Substitutions in a minibinder against an Aha1-like domain

The starting design is a 63-residue minibinder that rests two helices on strands and loops of its target, the Activator of Hsp90 ATPase homologue 1/2-like C-terminal domain-containing protein from Bacteroidota.

Target sequence: MMDFKYEIKIMADPEEVFAALTNPFQIELWSGYAADMKAEVGYVFSLWEGDIAGVNLEIVPDRLLVQEWFFGENAEPSIVRLELKKDGNRGTVVRLLHTHIPAEVFEEITEGWKEYYLGSVKNMLEVY

Starting design: FPRNAREGRVVYQAVKEYLEEKLEEGELPSKEQRAKIAQFYNNNGEIKDLEEAKRRLKEKVEQ

Predicted complex (target, then binder):
Amino acid sequence: MMDFKYEIKIMADPEEVFAALTNPFQIELWSGYAADMKAEVGYVFSLWEGDIAGVNLEIVPDRLLVQEWFFGENAEPSIVRLELKKDGNRGTVVRLLHTHIPAEVFEEITEGWKEYYLGSVKNMLEVY
Amino acid sequence: FPRNAREGRVVYQAVKEYLEEKLEEGELPSKEQRAKIAQFYNNNGEIKDLEEAKRRLKEKVEQ
């Protein structure tokens, strides 16, 4: 089991970043896949056709999203913590901590965060 | 007709309905219960009947 920390600045307001992470229509725009997601504690979500599925554990609108991601044989839950902090006139620093990632998928998950998840959110919000 | 990928949808729906019921009862699942839910989700994609999936899920989580 491995942990991943990552930080990225997105030139958009925290409200825009939070909506991109939780609004299923926006998730489809940046990910290319239909999503089942809602910004509610206890909501079971599905991203990338169930390749990423889990449950929302804690939500502070526009500031914090905490989730468990369902990895199969883990004794410890894999936790995603996404913190959004306003930075400057128009900017959000997104701080990610993802704990207990199975070692055999660690590189896939970390590349995915950088390139296809948070990277895609950044690309969508900074172009439109 | 449907591929095995739709099997994940039955288990996915079973997990959703189970957790909705627990939340209506005022309960968020414990860490131990969530580990069992994650294991169930990833190991039971072959189940095609929702009521069977829900029954098995309840047995796994509440034991």

On the binder's first helix, Tyr12, Val15, Lys16 and Leu19 gather around target Val44. On its second helix, Ile37, Ala38 and Tyr41 cover target Phe70. Salt bridges flank these hydrophobic patches, joining binder Lys16, Lys31 and Arg34 to target Asp36, Glu76 and Glu68, respectively. All structures and outcomes here come from computation, and none is measured by experiment.

Round 1. The substitution p.Tyr12Phe removes the hydroxyl from a first-helix residue that lies against target Val44, Phe45 and Ser46, hydrogen bonding to Asp36 and the backbone of Val44 and Ser46. Predicted binding is about the same, and the starting design stays. Phe12 loses the hydrogen bonds but keeps the packing and reaches target Ala53. Binder Phe1 picks up target Trp48, Trp69 and Ile109, while binder Val15 leaves target Val44. The gains may simply offset the losses.

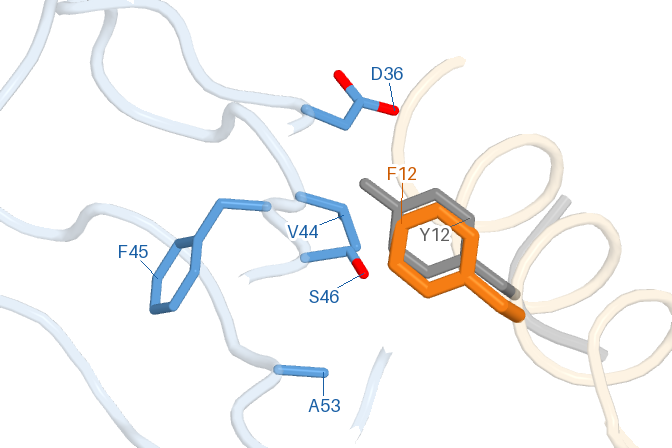
Binder p.Tyr12Phe, with the old side chain gray, the new one orange, and target Asp36, Val44, Phe45, Ser46 and Ala53 blue. Here and below, any dashes link polar atoms that lie close in one sampled model; the text counts only contacts that most of the models share.

Round 2. In the loop between the helices, p.Leu28Tyr replaces a leucine resting on target Val41. The variant is a poorer predicted binder and is set aside. Its placement is too uncertain to show why, although a hydroxyl might be awkward beside this nonpolar patch.

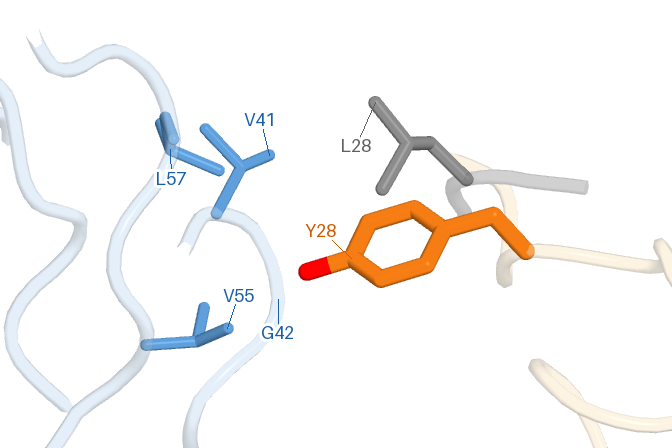
Binder p.Leu28Tyr with target Val41, Gly42, Val55 and Leu57.

Round 3. On the second helix, p.Ala38His changes an alanine whose methyl group meets target Phe70. The modelled interface deteriorates sharply, and alanine stays. No reliable arrangement emerges; plausibly, an imidazole ring needs more room than this close approach allows.

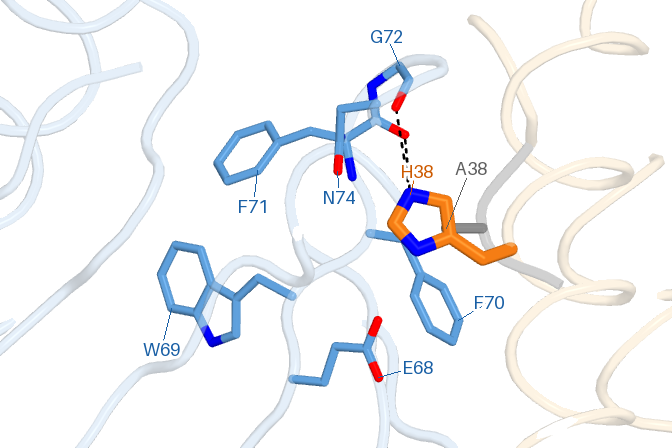
Binder p.Ala38His with target Glu68, Trp69, Phe70, Phe71, Gly72 and Asn74.

Round 4. With p.Tyr12Arg, a flexible cation replaces the ring that lies along target Val44 to Ser46 and hydrogen bonds to Asp36. The variant is predicted to bind far more weakly and is dropped. Its contacts cannot be assigned, but the tolerance of phenylalanine suggests that aromatic packing is what matters here.

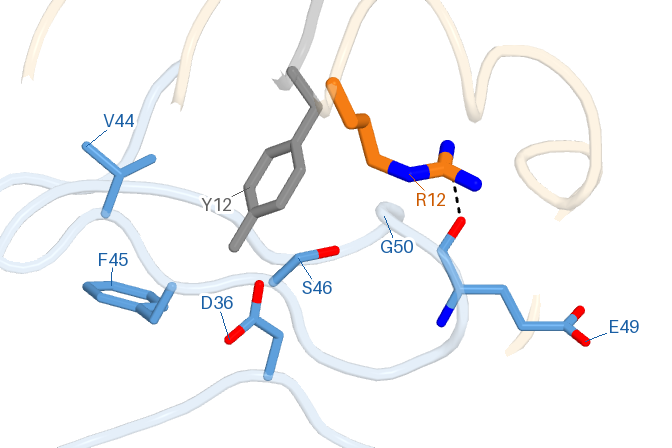
Binder p.Tyr12Arg with target Asp36, Val44, Phe45, Ser46, Glu49 and Gly50.

Round 5. This round combines p.Val15Ala + p.Lys31Glu + p.Asn42Leu. Val15 touches target Val44 and Phe70, Lys31 pairs with target Glu76 and touches Pro77, and Asn42 hydrogen bonds to the target's Phe70 backbone beside Gly72. The result is a much poorer predicted binder and is discarded. It has no dependable bound model. Lost packing at position 15 and charge repulsion at 31 are both plausible, but the effects cannot be separated.

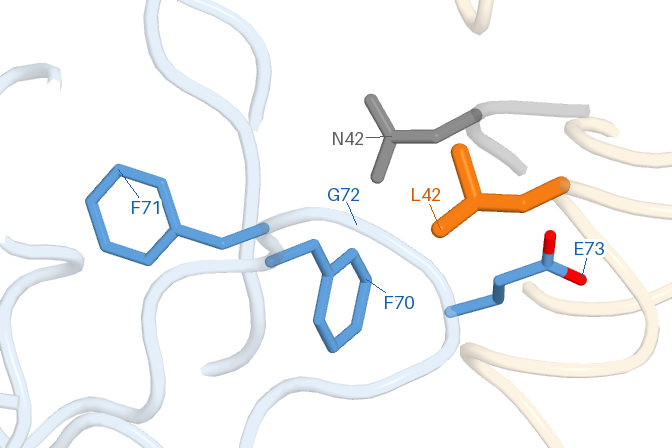
Binder p.Asn42Leu with target Phe70, Phe71, Gly72 and Glu73.

Round 6. Next comes p.Lys16Ile + p.Ala38Pro + p.Gln39Leu. Lys16 bridges to target Asp36 and hydrogen bonds to the Val44 backbone, Ala38 meets target Phe70, and Gln39 grazes target Gly72 and Glu73. Predicted binding is far weaker, so the starting design stands. The binder's position is unresolved. Proline may distort the second helix, and isoleucine cannot replace lysine's polar contacts, though neither cause is isolated.

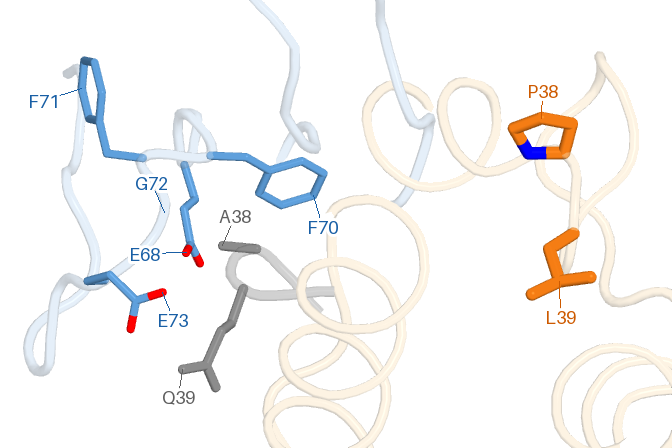
Binder p.Ala38Pro + p.Gln39Leu, overlaid on the earlier pose, with target Glu68 and Phe70 to Glu73.

Round 7. In the binder's N-terminal loop, p.Pro2Leu replaces a proline with no persistent target contact. The modelled interface improves, and this becomes the best design so far. The Leu2 backbone hydrogen bonds to target Asp51, and binder Phe1 settles against target Trp48, Trp69 and Tyr117, while binder Asn43 loses its bond to target Glu73. Replacing proline frees a backbone amide and relaxes the chain's geometry, which may help the terminus seat.

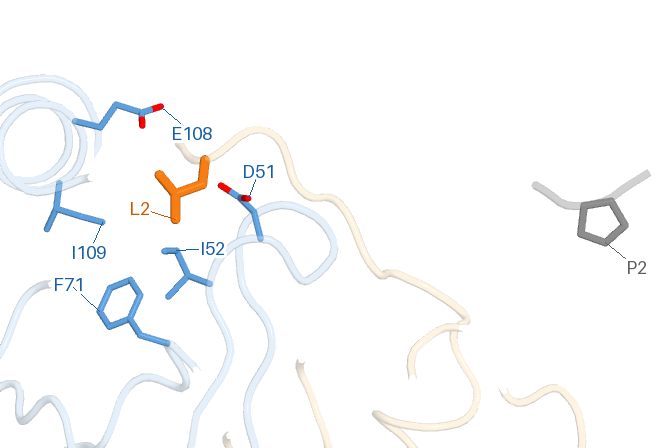
Binder p.Pro2Leu, with the old binder overlaid on the new pose, near target Asp51, Ile52, Phe71, Glu108 and Ile109.

Round 8. The combination is p.Arg6Met + p.Tyr12Glu + p.Leu19Lys. Loop residue Arg6 bonds backbone to backbone with target Glu49 and touches Gly50. Tyr12 covers target Val44 to Ser46, and Leu19 contacts target Val44 and Val55. The variant is predicted to bind much more weakly and is not kept. Without a trustworthy placement the cause is uncertain, but charges at two packing positions are likely costly, especially an acid near target Asp36.

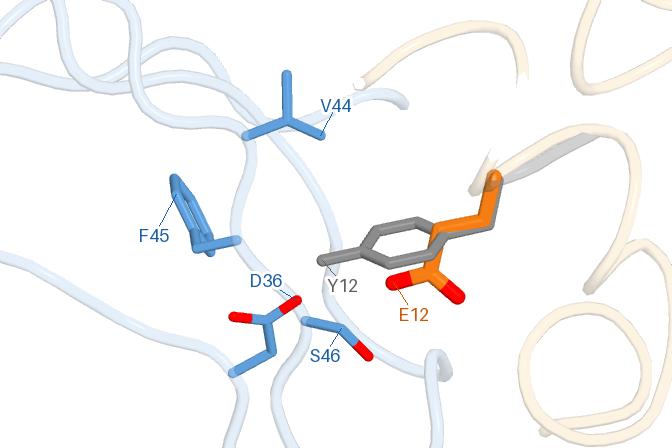
Binder p.Tyr12Glu, overlaid on the earlier pose, with target Asp36, Val44, Phe45 and Ser46.

Round 9. Here p.Leu2Ala shortens the residue whose backbone bonds to target Asp51. This is a poorer predicted binder, so leucine stays. Ala2 keeps that bond and touches target Tyr33, and binder Glu7 no longer sits close to the like-charged target Glu49. These contacts do not explain the decline, which suggests that leucine offers something beyond a free backbone amide.

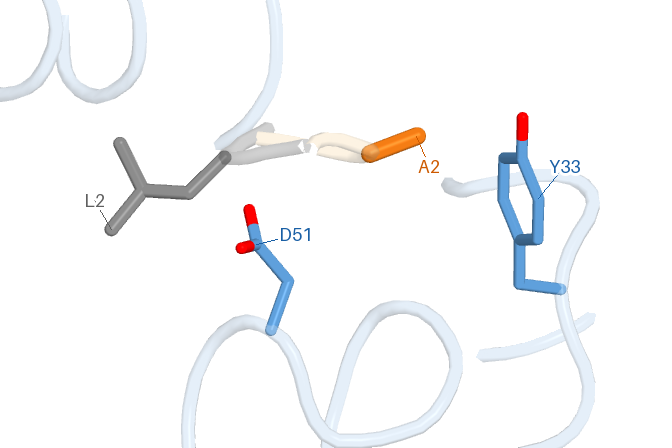
Binder p.Leu2Ala, with the old binder overlaid on the new pose, near target Tyr33 and Asp51.

Round 10. Further along that loop, p.Ala5Arg replaces an alanine that only brushes target Glu49 and Asp51. The modelled interface is essentially unchanged in quality, and the substitution is not carried forward. Arg5 forms a salt bridge with target Glu49 and a backbone hydrogen bond to Asp51. Their benefit may be spent on desolvating and ordering a long side chain.

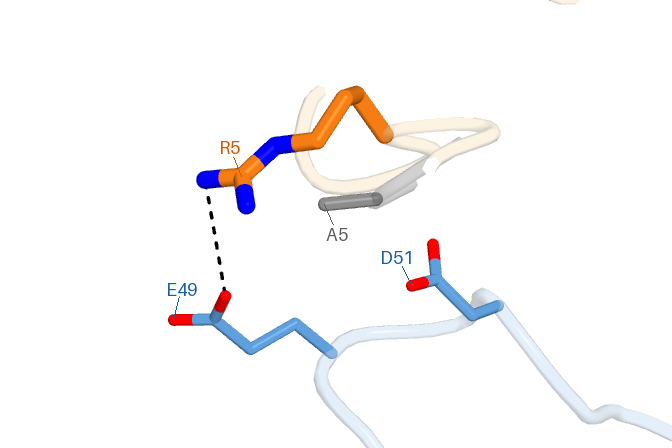
Binder p.Ala5Arg with target Glu49 and Asp51.

Round 11. In p.Leu2Arg + p.Ala38Met + p.Tyr41Leu, the outgoing Leu2 bonds to target Asp51 and Ala38 meets target Phe70. Tyr41 lies on target Ala53 and Phe70 and hydrogen bonds to the Gly50 backbone. Predicted binding weakens greatly, and the round 7 design remains. No credible complex is obtained. Crowding at position 38 and loss of the ring at 41 could each disturb the fit around target Phe70, and Arg2 may also contribute.

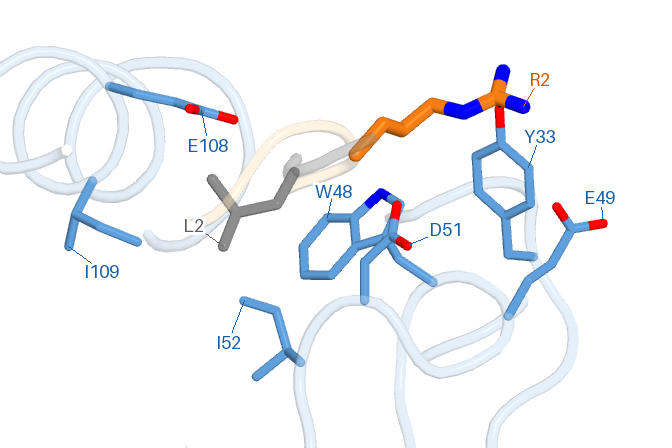
Binder p.Leu2Arg with target Tyr33, Trp48, Glu49, Asp51, Ile52, Glu108 and Ile109.

Round 12. The set p.Leu2Phe + p.Lys31Arg + p.Tyr41Trp enlarges three residues: Leu2 at target Asp51, Lys31 at target Glu76 and Pro77, and Tyr41 at target Gly50, Ala53 and Phe70. The modelled interface deteriorates severely, and none is retained. The new contacts are unknown. Each substitution roughly preserves chemical character, so size or shape may be the obstacle at one or more sites.

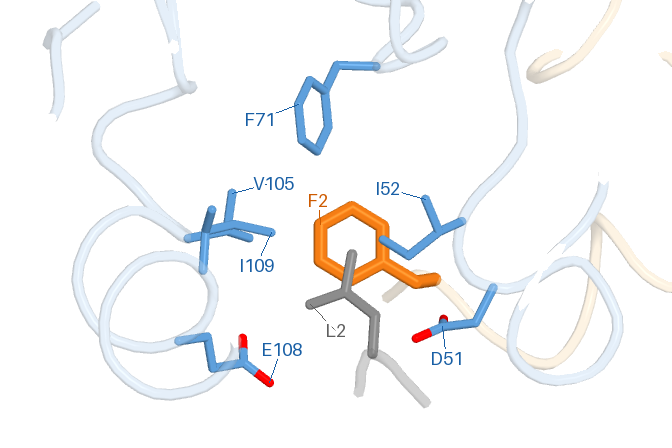
Binder p.Leu2Phe, overlaid on the earlier pose, with target Asp51, Ile52, Phe71, Val105, Glu108 and Ile109.

Round 13. On the first helix, p.Leu19Asp changes the leucine touching target Val44 and Val55. The variant is a far poorer predicted binder and is dropped. It cannot be placed with confidence, but burying a carboxylate against valines is probably costly, and aspartate also suits helices poorly.

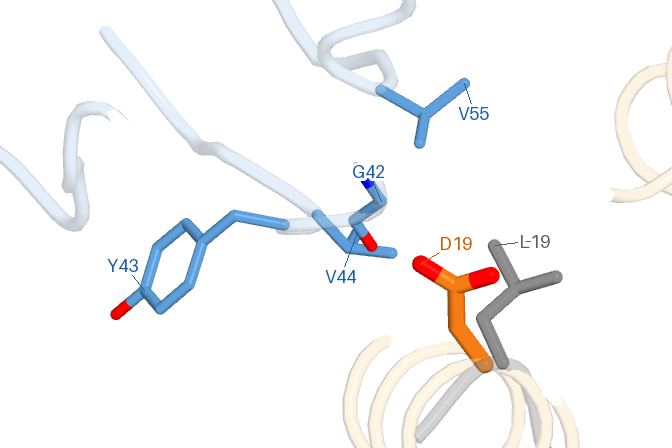
Binder p.Leu19Asp, overlaid on the earlier pose, with target Gly42, Tyr43, Val44 and Val55.

Round 14. The substitution p.Ala5Ser adds a hydroxyl to the loop residue that skims target Glu49 and Asp51. The variant is predicted to bind more tightly and becomes the best design so far, retaining Leu2. Ser5 hydrogen bonds to target Glu49. A short side chain may secure this contact at less cost in flexibility than arginine pays.

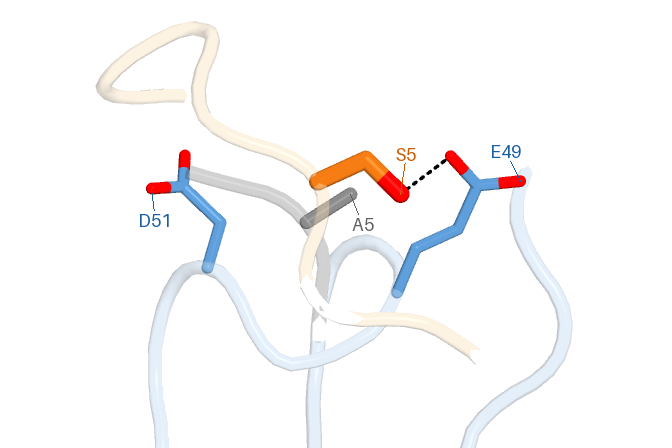
Binder p.Ala5Ser with target Glu49 and Asp51.

Round 15. This round combines p.Leu19Val + p.Leu28Phe + p.Asn42Val. Leu19 contacts target Val44 and Val55, Leu28 now only grazes target Val41, and Asn42 bonds to the target's Phe70 backbone and touches Gly72. The modelled interface improves greatly, and all three enter the best design so far. Val19 keeps only target Val44, Phe28 spreads over target Val41, Gly42 and Leu57, and Val42 lies against target Phe71 and Gly72 without the hydrogen bond. Binder Phe1 gains target Trp113, and binder Gln39 gains target Gly72. Broader nonpolar packing probably helps, though no single substitution can take the credit.

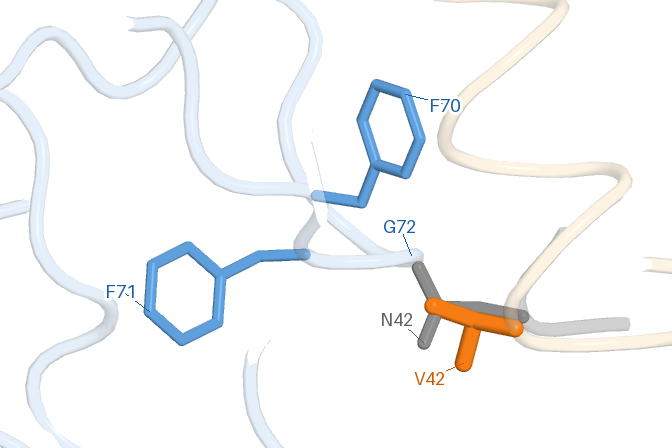
Binder p.Asn42Val with target Phe70, Phe71 and Gly72.

Round 16. In the N-terminal loop, p.Arg6Thr replaces the arginine that pairs with the backbone of target Glu49 and rests on Gly50. The variant is predicted to bind more weakly, so arginine stays. Thr6 makes no lasting contact, and binder Phe1 loses target Trp69, Trp113 and Tyr117. A beta-branched residue may reshape the loop enough to unseat the terminus.

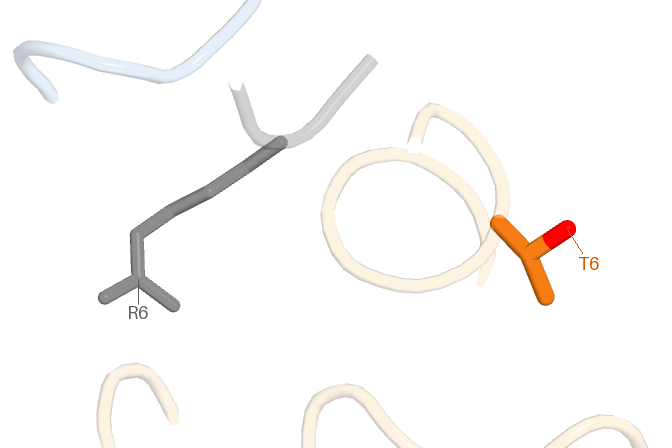
Binder p.Arg6Thr, with the old binder overlaid on the new pose and no target residue close enough to draw.

The best design overall comes from round 15 and is a far better predicted binder than the start. It carries p.Pro2Leu + p.Ala5Ser + p.Leu19Val + p.Leu28Phe + p.Asn42Val.

Final design: FLRNSREGRVVYQAVKEYVEEKLEEGEFPSKEQRAKIAQFYVNNGEIKDLEEAKRRLKEKVEQ

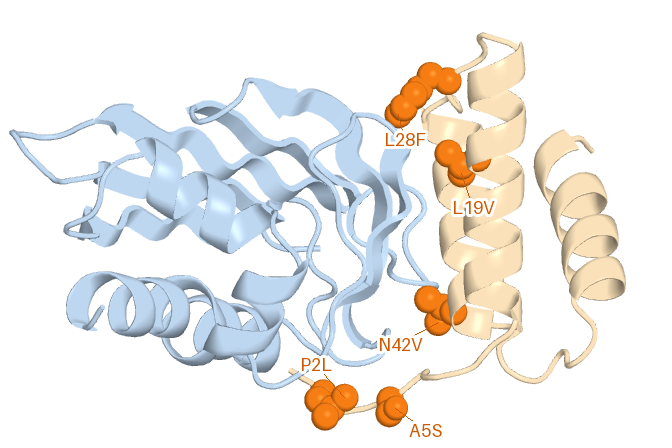
The final complex, with the target pale blue, the binder pale orange, and side chains that differ from the start as orange spheres.

Against this target, the predictions favor close hydrophobic coverage of its Val44 and Phe70. On the binder, that means an aromatic ring at position 12, a nonpolar residue at 19 and a small one such as alanine at 38. Val15 and Tyr41 complete the patches, with Phe28 and Val42 extending them, although support for these four comes from contacts and combined substitutions. The favored design also keeps Lys16, Lys31 and Arg34 opposite the target's acids.

The predictions also favor a well-seated N-terminal loop. Binder Leu2, Ser5 and Arg6 follow target Glu49 to Asp51, while binder Phe1 nestles among target Trp48, Trp69, Trp113, Tyr116 and Tyr117. Leucine fares better than proline or alanine at 2, serine better than alanine at 5, and arginine better than threonine at 6. The modelled outcomes argue against charge at 12 or 19, tyrosine at 28, and bulk or probably proline at 38. An added salt bridge, as with Arg5, does not by itself ensure tighter predicted binding.